The binder covered a patch of loops and strands on an L,D-transpeptidase from Cyanobacteriota, where aromatic and aliphatic side chains lay among polar groups and exposed backbone. It was a 68-residue minibinder that met this surface with helices and an extended loop. All structures and binding outcomes here were predicted by computer, and none was measured.

Target sequence: MAVLLLGVEGSGMGGTPKPDDLPTTLYQTAKPTRSKLVRAVDSQYHLLVDLSDRRVYLYEGKKQKKSYPVSIGQPGWETPTGSFKVTRMDEHPVWQQPITGVIVHPGMANPLGDRWIGFWTDGSSYIGFHGTPDEAQVGLAISHGCLRMRNSDIRQIYDLVGIGTPVKVQK

Starting binder: MSEEERERRERLRREVRELRREVLELLEKKPPDGLDEFAPPPFVNPNSEKGLDALFRFFAKVREKLRQ

Modelled complex:
């Protein structure tokens, strides 16, 4: 996600990448607002991603409230399994095309759709839920690790979760 | 990071840059209809070996598709 150009190196962030530079997708972790911190601490919501079902389940405590189809990582690009927490949330993310370096603003050409909900990084890669302009592909194992959702579905989850919301990913 | 790891990372970075350059040349010769057939790539840090490995695998996959 090249959405927020509040990057590690403050200069050169507003322009087209130089021809010889590899595109950068480093995130700066967003500061939670005090309202979101309070809601996240008080919230009983958590997310369970079942890779064999290719669905995400929204729980409130032990009660399953809703579930949604997701695309998952393809073979060789598996979505990481484990227990994580939401660390980043963005509305209308900006995307940097990694081949051309072109910055793509929100709209029909942006493959991230309406929302980004990040929950995993190993310092080298970033995985999360995101929307998509091509909703016919939701439910397939075609991504490079991220969990793609219909825009309306991720908007529903986005409105209920916050920084710190648990995310478990299982096979 | 060990000196061996740094040297391996730097060699891989050069290989990734050369592969990206080749992909760009192929795109100039035979632009695809849009870029959606090249699904969103991994969000990676190109300053790490794991990030460079992911970029290498992605660019190699794109090159193979463009040569078809």
């Amino acid at each position: 996600m090249a959405v927020l150009l509040l990057g590690v190196e403050g200069s050169g962030m507003g322009g087209t990448p130089k021809p010889d530079d590899l595109p950068t997708t480093l995130y700066q972790t967003a500061k939670p607002t005090r309202s979101k911190l309070v809601r996240a601490v008080d919230s009983q919501y958590h997310l369970l991603v079942d890779l064999s079902d290719r669905r995400v389940y929204l729980y409130e405590g032990k009660k399953q409230k809703k579930s949604y189809p997701v695309s998952i990582g393809q073979p060789g690009w598996e979505t990481p399994t484990g227990s994580f927490k939401v660390t980043r949330m963005d509305e209308h993310p900006v995307w940097q095309q990694p081949i051309t370096g072109v910055i793509v603003h929100p709209g029909m050409a942006n493959p991230l759709g309406d929302r980004w909900i990040g929950f995993w990084t190993d310092g080298s890669s970033y995985i999360g839920f995101h929307g998509t302009p091509d909703e016919a592909q939701v439910g397939l194992a075609i991504s490079h690790g991220c969990l793609r959702m219909r825009n309306s579905d991720i908007r529903q989850i986005y409105d209920l979760v916050g920084i710190g919301t648990p995310v478990k990913v299982q096979k | 990071m060990s000196e061996e790891e740094r040297e391996r990372r730097e060699r891989l970075r050069r290989e990734v840059r050369e592969l990206r350059r080749e992909v760009l040349e192929l795109l100039e010769k035979k632009p695809p209809d849009g870029l959606d057939e090249f699904a969103p790539p991994p969000f990676v840090n190109p300053n790490s070996e794991k990030g460079l490995d992911a970029l290498f695998r992605f660019f190699a996959k794109v090159r193979e598709k463009l040569r078809q």

Each variant was built on the current lead, the best design up to that point, and compared with it.

## Variant 1: S48T+K50S

S48T+K50S left predicted binding about the same. In the binder's loop, Thr48 kept the hydroxyl of serine and its hydrogen bond to target Ser124. Lys50, in helix 3, had only grazed the target, so shortening it gave up little. The starting design remained the lead.

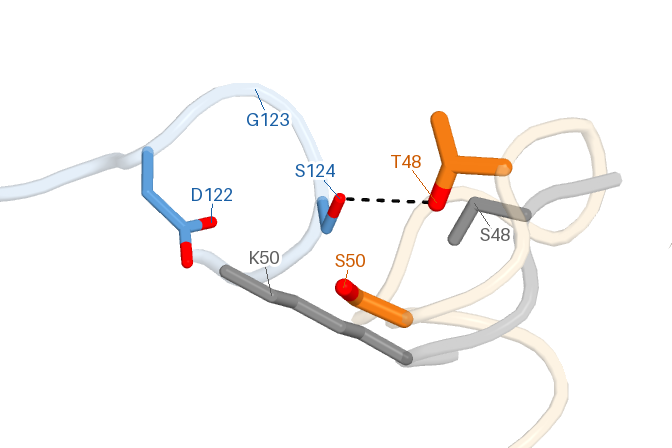
S48T+K50S near target Asp122, Gly123 and Ser124, with old side chains gray, new ones orange and target residues blue. The close-ups each come from a single predicted structure, whose polar contacts are dashed; a bond that most other predictions lack is treated as absent in the text.

## Variant 2: P40L

With P40L, predicted binding was essentially unchanged. The loop leucine preserved proline's contact with target Pro111 and its backbone hydrogen bond to His144, and also reached His130 and Arg148. The extra contacts brought no clear benefit, and the mutation was dropped.

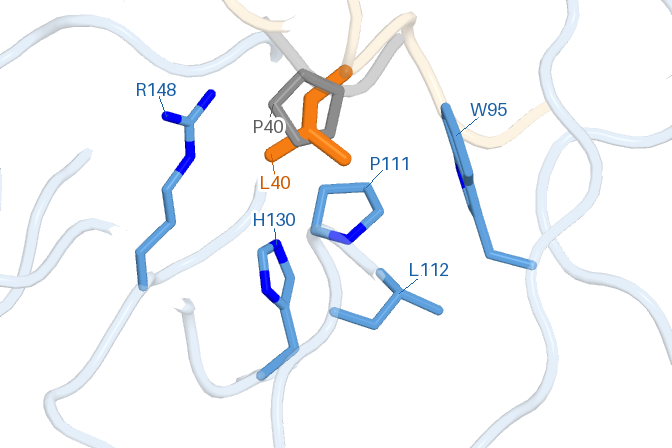
P40L with target Trp95, Pro111, His130 and Arg148.

## Variant 3: L27F+F58E+K61E

L27F+F58E+K61E was predicted to bind worse, and could not be placed reliably on the target. In the lead, Leu27 of helix 1 only brushed target Ile99. From helix 3, Phe58 lay against target Trp77, Pro98, Ile99 and His144, while Lys61 hydrogen-bonded to Gln74 and His144. Putting a charge into the largely nonpolar site of Phe58 was a plausible cost, though the three mutations could not be separated.

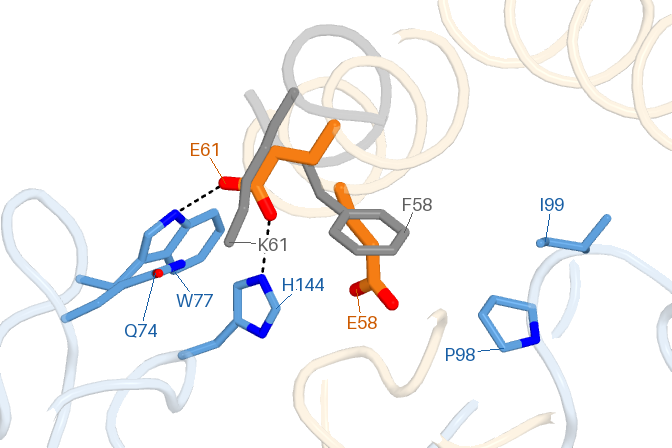
F58E and K61E with target Gln74, Trp77, Ile99 and His144.

## Variant 4: F43M+N45A

F43M+N45A made no real difference to predicted binding and was not kept. Methionine, flexible and hydrophobic, retained the contacts of binder Phe43 with target Trp95, Leu112, Trp116 and Tyr126, trading Thr25 and Cys146 for Leu26. Both loop positions kept their backbone hydrogen bonds, 43 to target Tyr126 and 45 to Ser124. Such main-chain bonds can survive a change of side chain.

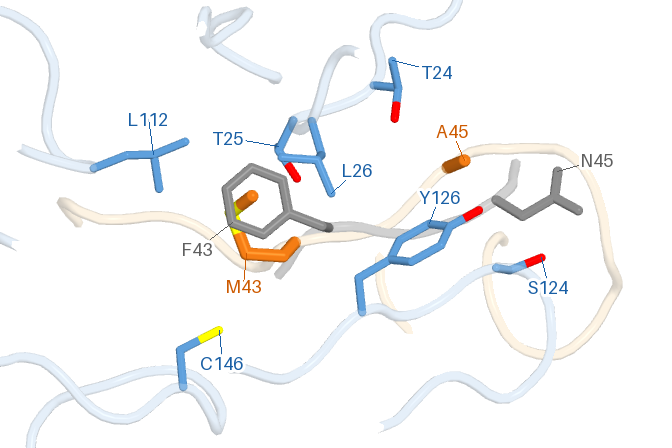
F43M+N45A with target Leu26, Leu112, Ser124 and Tyr126.

## Variant 5: G34V+P41A

Predicted binding was much stronger with G34V+P41A, which became the current lead. Position 34, in helix 2, had no lasting target contact before or after. In the loop, Pro41 had rested on target Trp95 and Pro98, whereas Ala41 touched Met1, Ala2 and Pro98. Binder Leu35 also gained contact with target Ile99. A smaller, less constrained residue at 41 may have let the loop settle differently, but Val34 could have contributed indirectly.

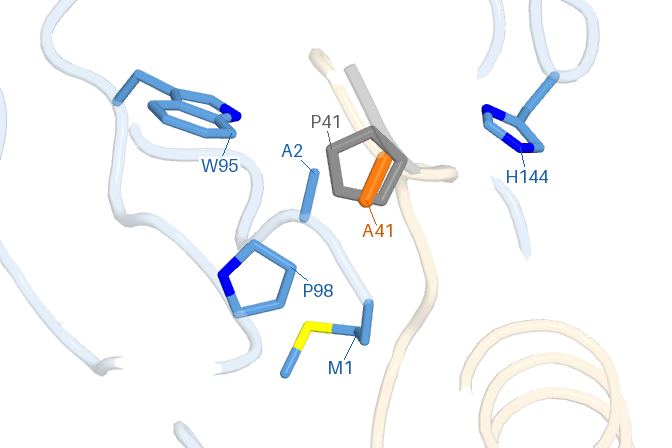
P41A with target Met1, Ala2, Trp95 and Pro98.

## Variant 6: R17Y+A41V

R17Y+A41V was predicted to bind far worse, leaving the bound arrangement uncertain. Arg17 of helix 1 had lain against target Leu22. Branched valine may have crowded the space Ala41 occupied beside target Met1, Ala2 and Pro98, although the tyrosine could also have been responsible.

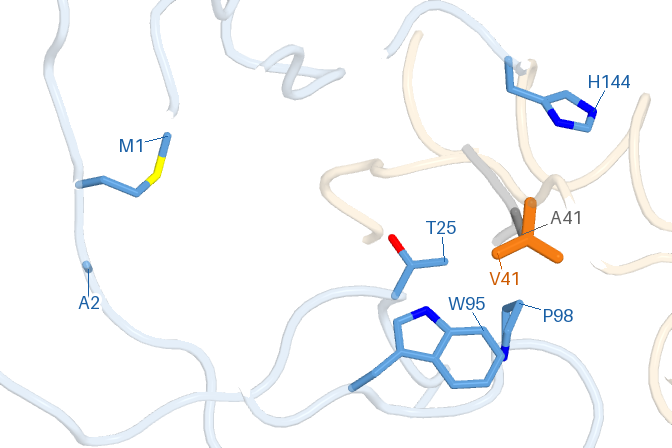
A41V with target Met1, Ala2, Trp95 and Pro98.

## Variant 7: A41Y+F59W

Predicted binding fell sharply with A41Y+F59W, and no dependable placement emerged. Binder Ala41 and Phe59, the latter in helix 3, had both touched target Pro98. Enlarging both probably overfilled that region, though neither change was tested alone.

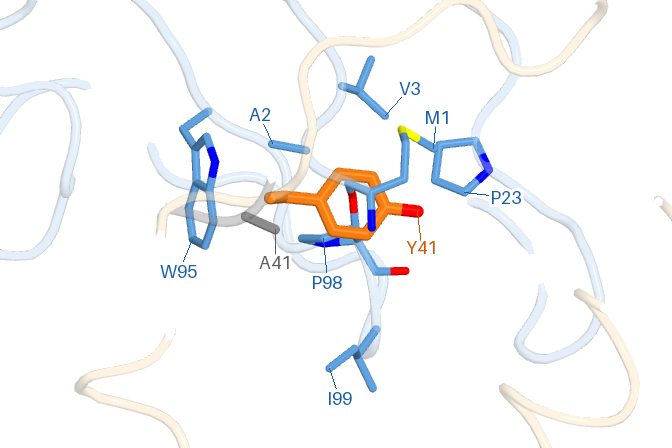
A41Y laid onto the earlier design's pose, with target Met1, Ala2, Trp95 and Pro98.

## Variant 8: L35I+F43V

L35I+F43V gave much weaker predicted binding. Ile35, in helix 2, still touched target Ile99 and added Gln97. Val43 kept its backbone bond and packing with target Tyr126, but lost the phenylalanine's contacts with Ala2, Leu4, Trp95, Leu112, Trp116 and Cys146. The likeliest explanation was that valine, unlike methionine, was too short to fill this hydrophobic pocket.

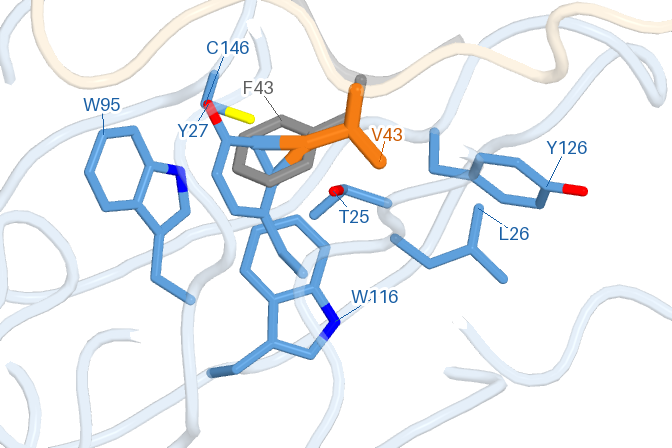
F43V with target Trp95, Trp116, Tyr126 and Cys146.

## Variant 9: F58M

F58M alone was predicted to bind far worse, with no trustworthy model of the complex. The binder's Phe58 ring had sat against target Trp77, Ile99 and His144. Methionine is hydrophobic too, so the loss suggested that this site favored a flat, rigid aromatic face.

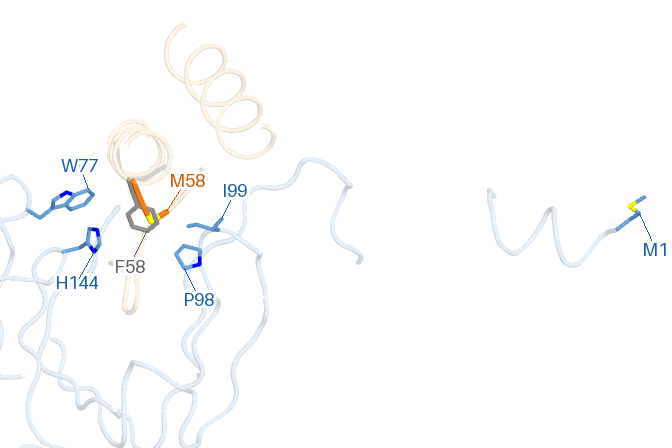
F58M with target Trp77, Ile99 and His144.

## Variant 10: F38S+L55M+F58M

For F38S+L55M+F58M, predicted binding was far weaker and the binder's position unresolved. Phe38 in helix 2 and Leu55 in helix 3 had only skimmed target His144 and Leu22, respectively. F58M had already caused a large loss alone, and these additions did not rescue it.

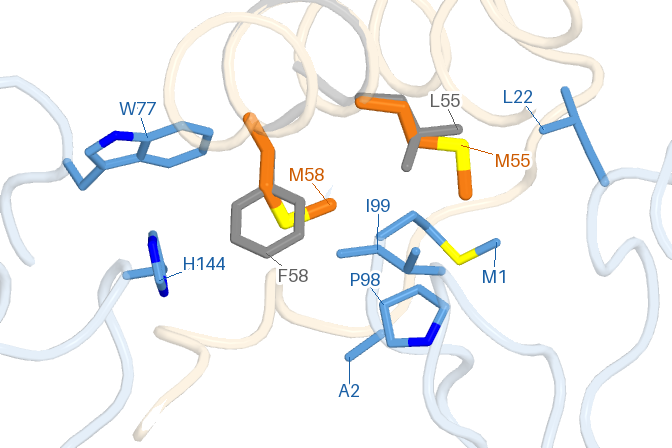
F58M and L55M laid onto the earlier design's pose, with target Leu22, Trp77, Ile99 and His144.

## Variant 11: R17I+R20E

R17I+R20E was predicted to bind much worse, and its docking was uncertain. In helix 1, Arg17 had contacted target Leu22, while Arg20 hydrogen-bonded to the backbone of Pro19, Asp21 and Ile99. Glutamate cannot donate to backbone carbonyls as arginine does and might be repelled by target Asp20 and Asp21. That made R20E the likelier cause, without clearing R17I.

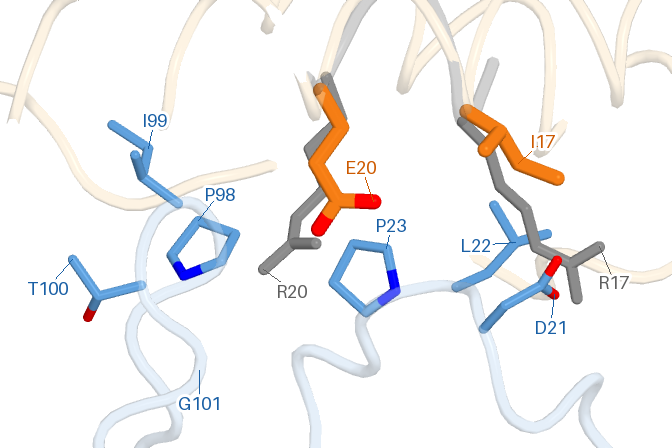
R17I+R20E with target Asp21, Leu22 and Ile99.

## Variant 12: F43Y

F43Y weakened predicted binding greatly and yielded no reliable bound structure. The only addition was a hydroxyl on the binder ring that had nestled among target Leu112, Trp116, Tyr126 and Cys146. The pocket presumably lacked either room or a hydrogen-bonding partner for that polar tip.

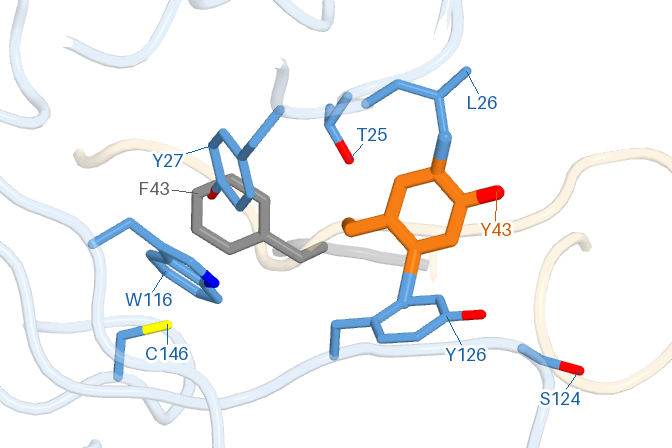
F43Y with target Trp116, Tyr126 and Cys146.

## Variant 13: F58L

With F58L, the design was predicted to bind far worse. Leu58 touched target Pro98 but gave up Trp77, Ile99 and His144. Hydrogen bonds from binder Ala39 to target Arg148 and from Lys61 to Gln74 also disappeared. As with methionine, hydrophobicity seemed no substitute for the ring's shape.

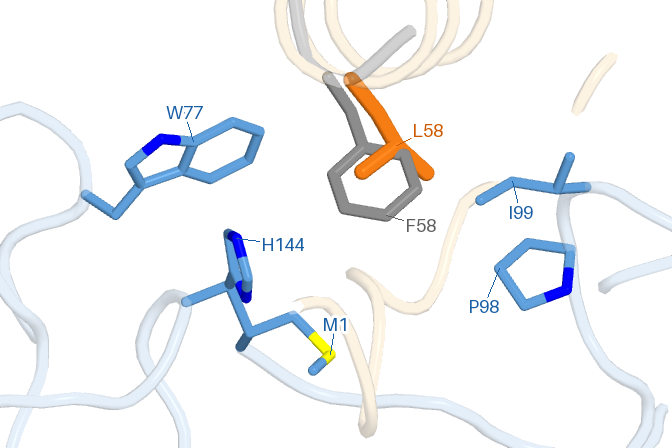
F58L with target Trp77, Pro98, Ile99 and His144.

## Variant 14: K61E

K61E was predicted to bind better and became the current lead. In helix 3, lysine had hydrogen-bonded to target Gln74 and His144; glutamate bonded to Trp77 and His144. A carboxylate can accept a hydrogen bond from tryptophan's ring NH, which may explain the gain. This suggested that the loss in variant 3 came from the accompanying mutations, although that variant was built on an earlier lead.

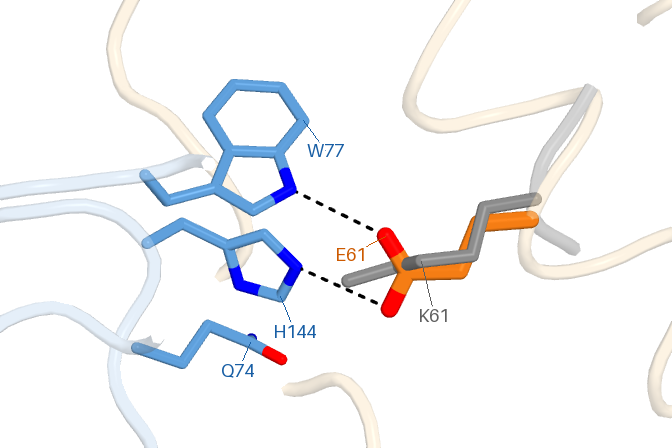
K61E with target Gln74, Trp77 and His144.

## Variant 15: P40G

Predicted binding was weaker with P40G. In this lead, the loop's Pro40 rested against target Trp95, Pro111, Leu112 and His130. Glycine lost that packing, and the backbone hydrogen bond moved from target Trp95 to His144. Since leucine had been tolerated earlier, the position probably needed a nonpolar side chain more than proline specifically.

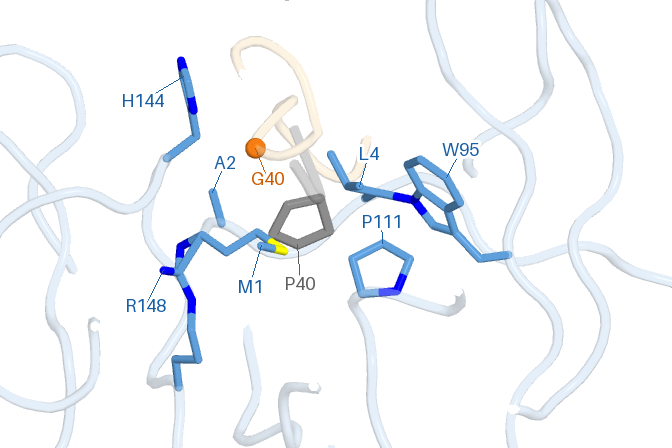
P40G with target Trp95, Pro111 and His144.

## Variant 16: A41P+E61K

A41P+E61K made predicted binding much weaker. Both mutations restored starting residues: Pro41 regained target Trp95, and Lys61 exchanged Trp77 for Gln74. Meanwhile, binder Ala39 lost its packing on target Trp95 and Pro111 and its backbone bond to Arg148. Val34 was still present, so the result supported a role for Ala41, though reversing K61E probably cost something too.

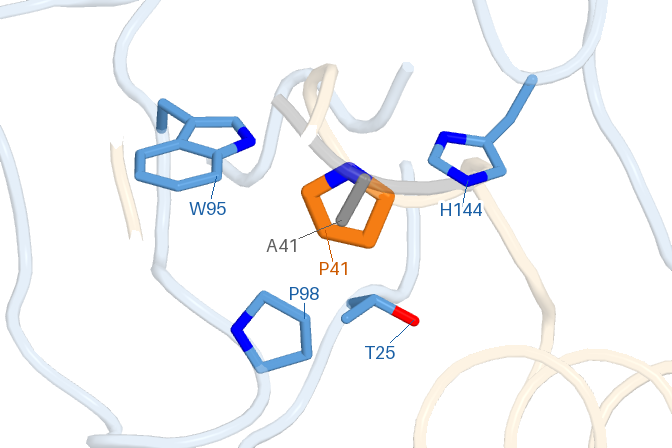
A41P with target Trp95, Pro98 and His144.

## Variant 17: F43M+F58L

F43M+F58L was predicted to bind worse. Binder Met43 again filled most of the pocket, losing target Cys146 and gaining Trp95, whereas Leu58 kept only His144. Earlier variants pointed to F58L as the main cost. The contacts did not explain why this loss was milder than with F58L alone on the previous lead.

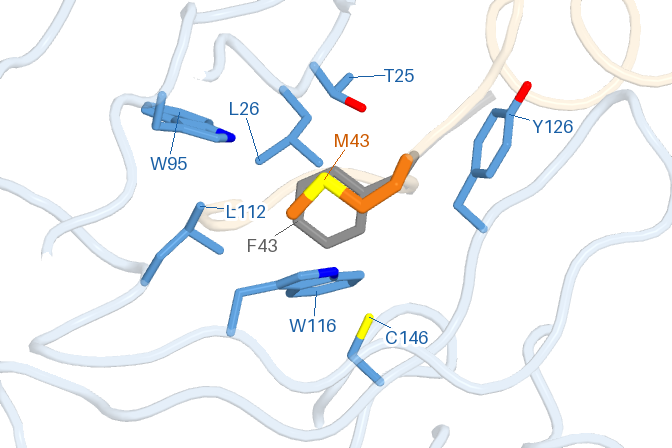
F43M with target Trp95, Leu112, Trp116 and Tyr126.

## Variant 18: R17N+A39M+S48T

Predicted binding was stronger with R17N+A39M+S48T, and all three mutations were kept. Asn17 preserved the arginine's contacts with target Asp20 and Leu22, and Thr48 still bonded to Ser124. In the loop, Met39 retained alanine's contacts and extended to target Gln97 and Pro98, while binder Leu55 gained packing on Leu22. The longer nonpolar side chain at 39 was a plausible source of the gain, but was never tested alone.

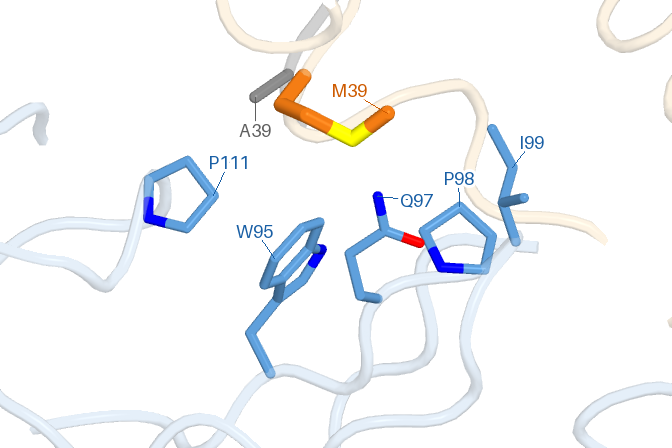
A39M with target Trp95, Gln97, Pro98 and Pro111.

## The final design

Variant 18 was the best overall, carrying R17N+G34V+A39M+P41A+S48T+K61E. It was predicted to bind far better than the starting design, with a confidently modelled interface.

Final binder: MSEEERERRERLRREVNELRREVLELLEKKPPDVLDEFMPAPFVNPNTEKGLDALFRFFAEVREKLRQ

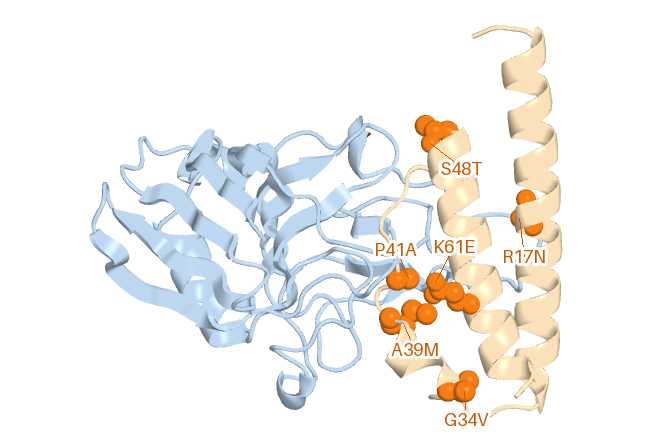
The final complex, with the target pale blue, the binder pale orange and side chains that differ from the start as orange spheres.

## What this target wants

The predictions favored two hydrophobic anchors on the binder. Phe43 filled the pocket formed by target Leu112, Trp116, Tyr126 and Cys146, where methionine also appeared acceptable. Phe58 lay against target Trp77 and His144, and every variant that replaced it fared worse.

Around these anchors, the favored binder loop had methionine at 39, a nonpolar side chain at 40 and a small alanine at 41, with backbone hydrogen bonds from 43 and 45 to target Tyr126 and Ser124. Glutamate was preferred to lysine at 61, beside target Trp77. The best design also kept Arg20 bonded to the target backbone, and Val23, Leu24, Leu35, Phe59 and Val62 around target Ile99. Serine or threonine served at 48.

The predictions argued against tyrosine at binder position 43, aliphatic residues at 58 and glycine at 40. With less certainty, because these changes came in combinations, they also disfavored valine at 43, anything larger than alanine at 41, and a negative charge at 20 or 58.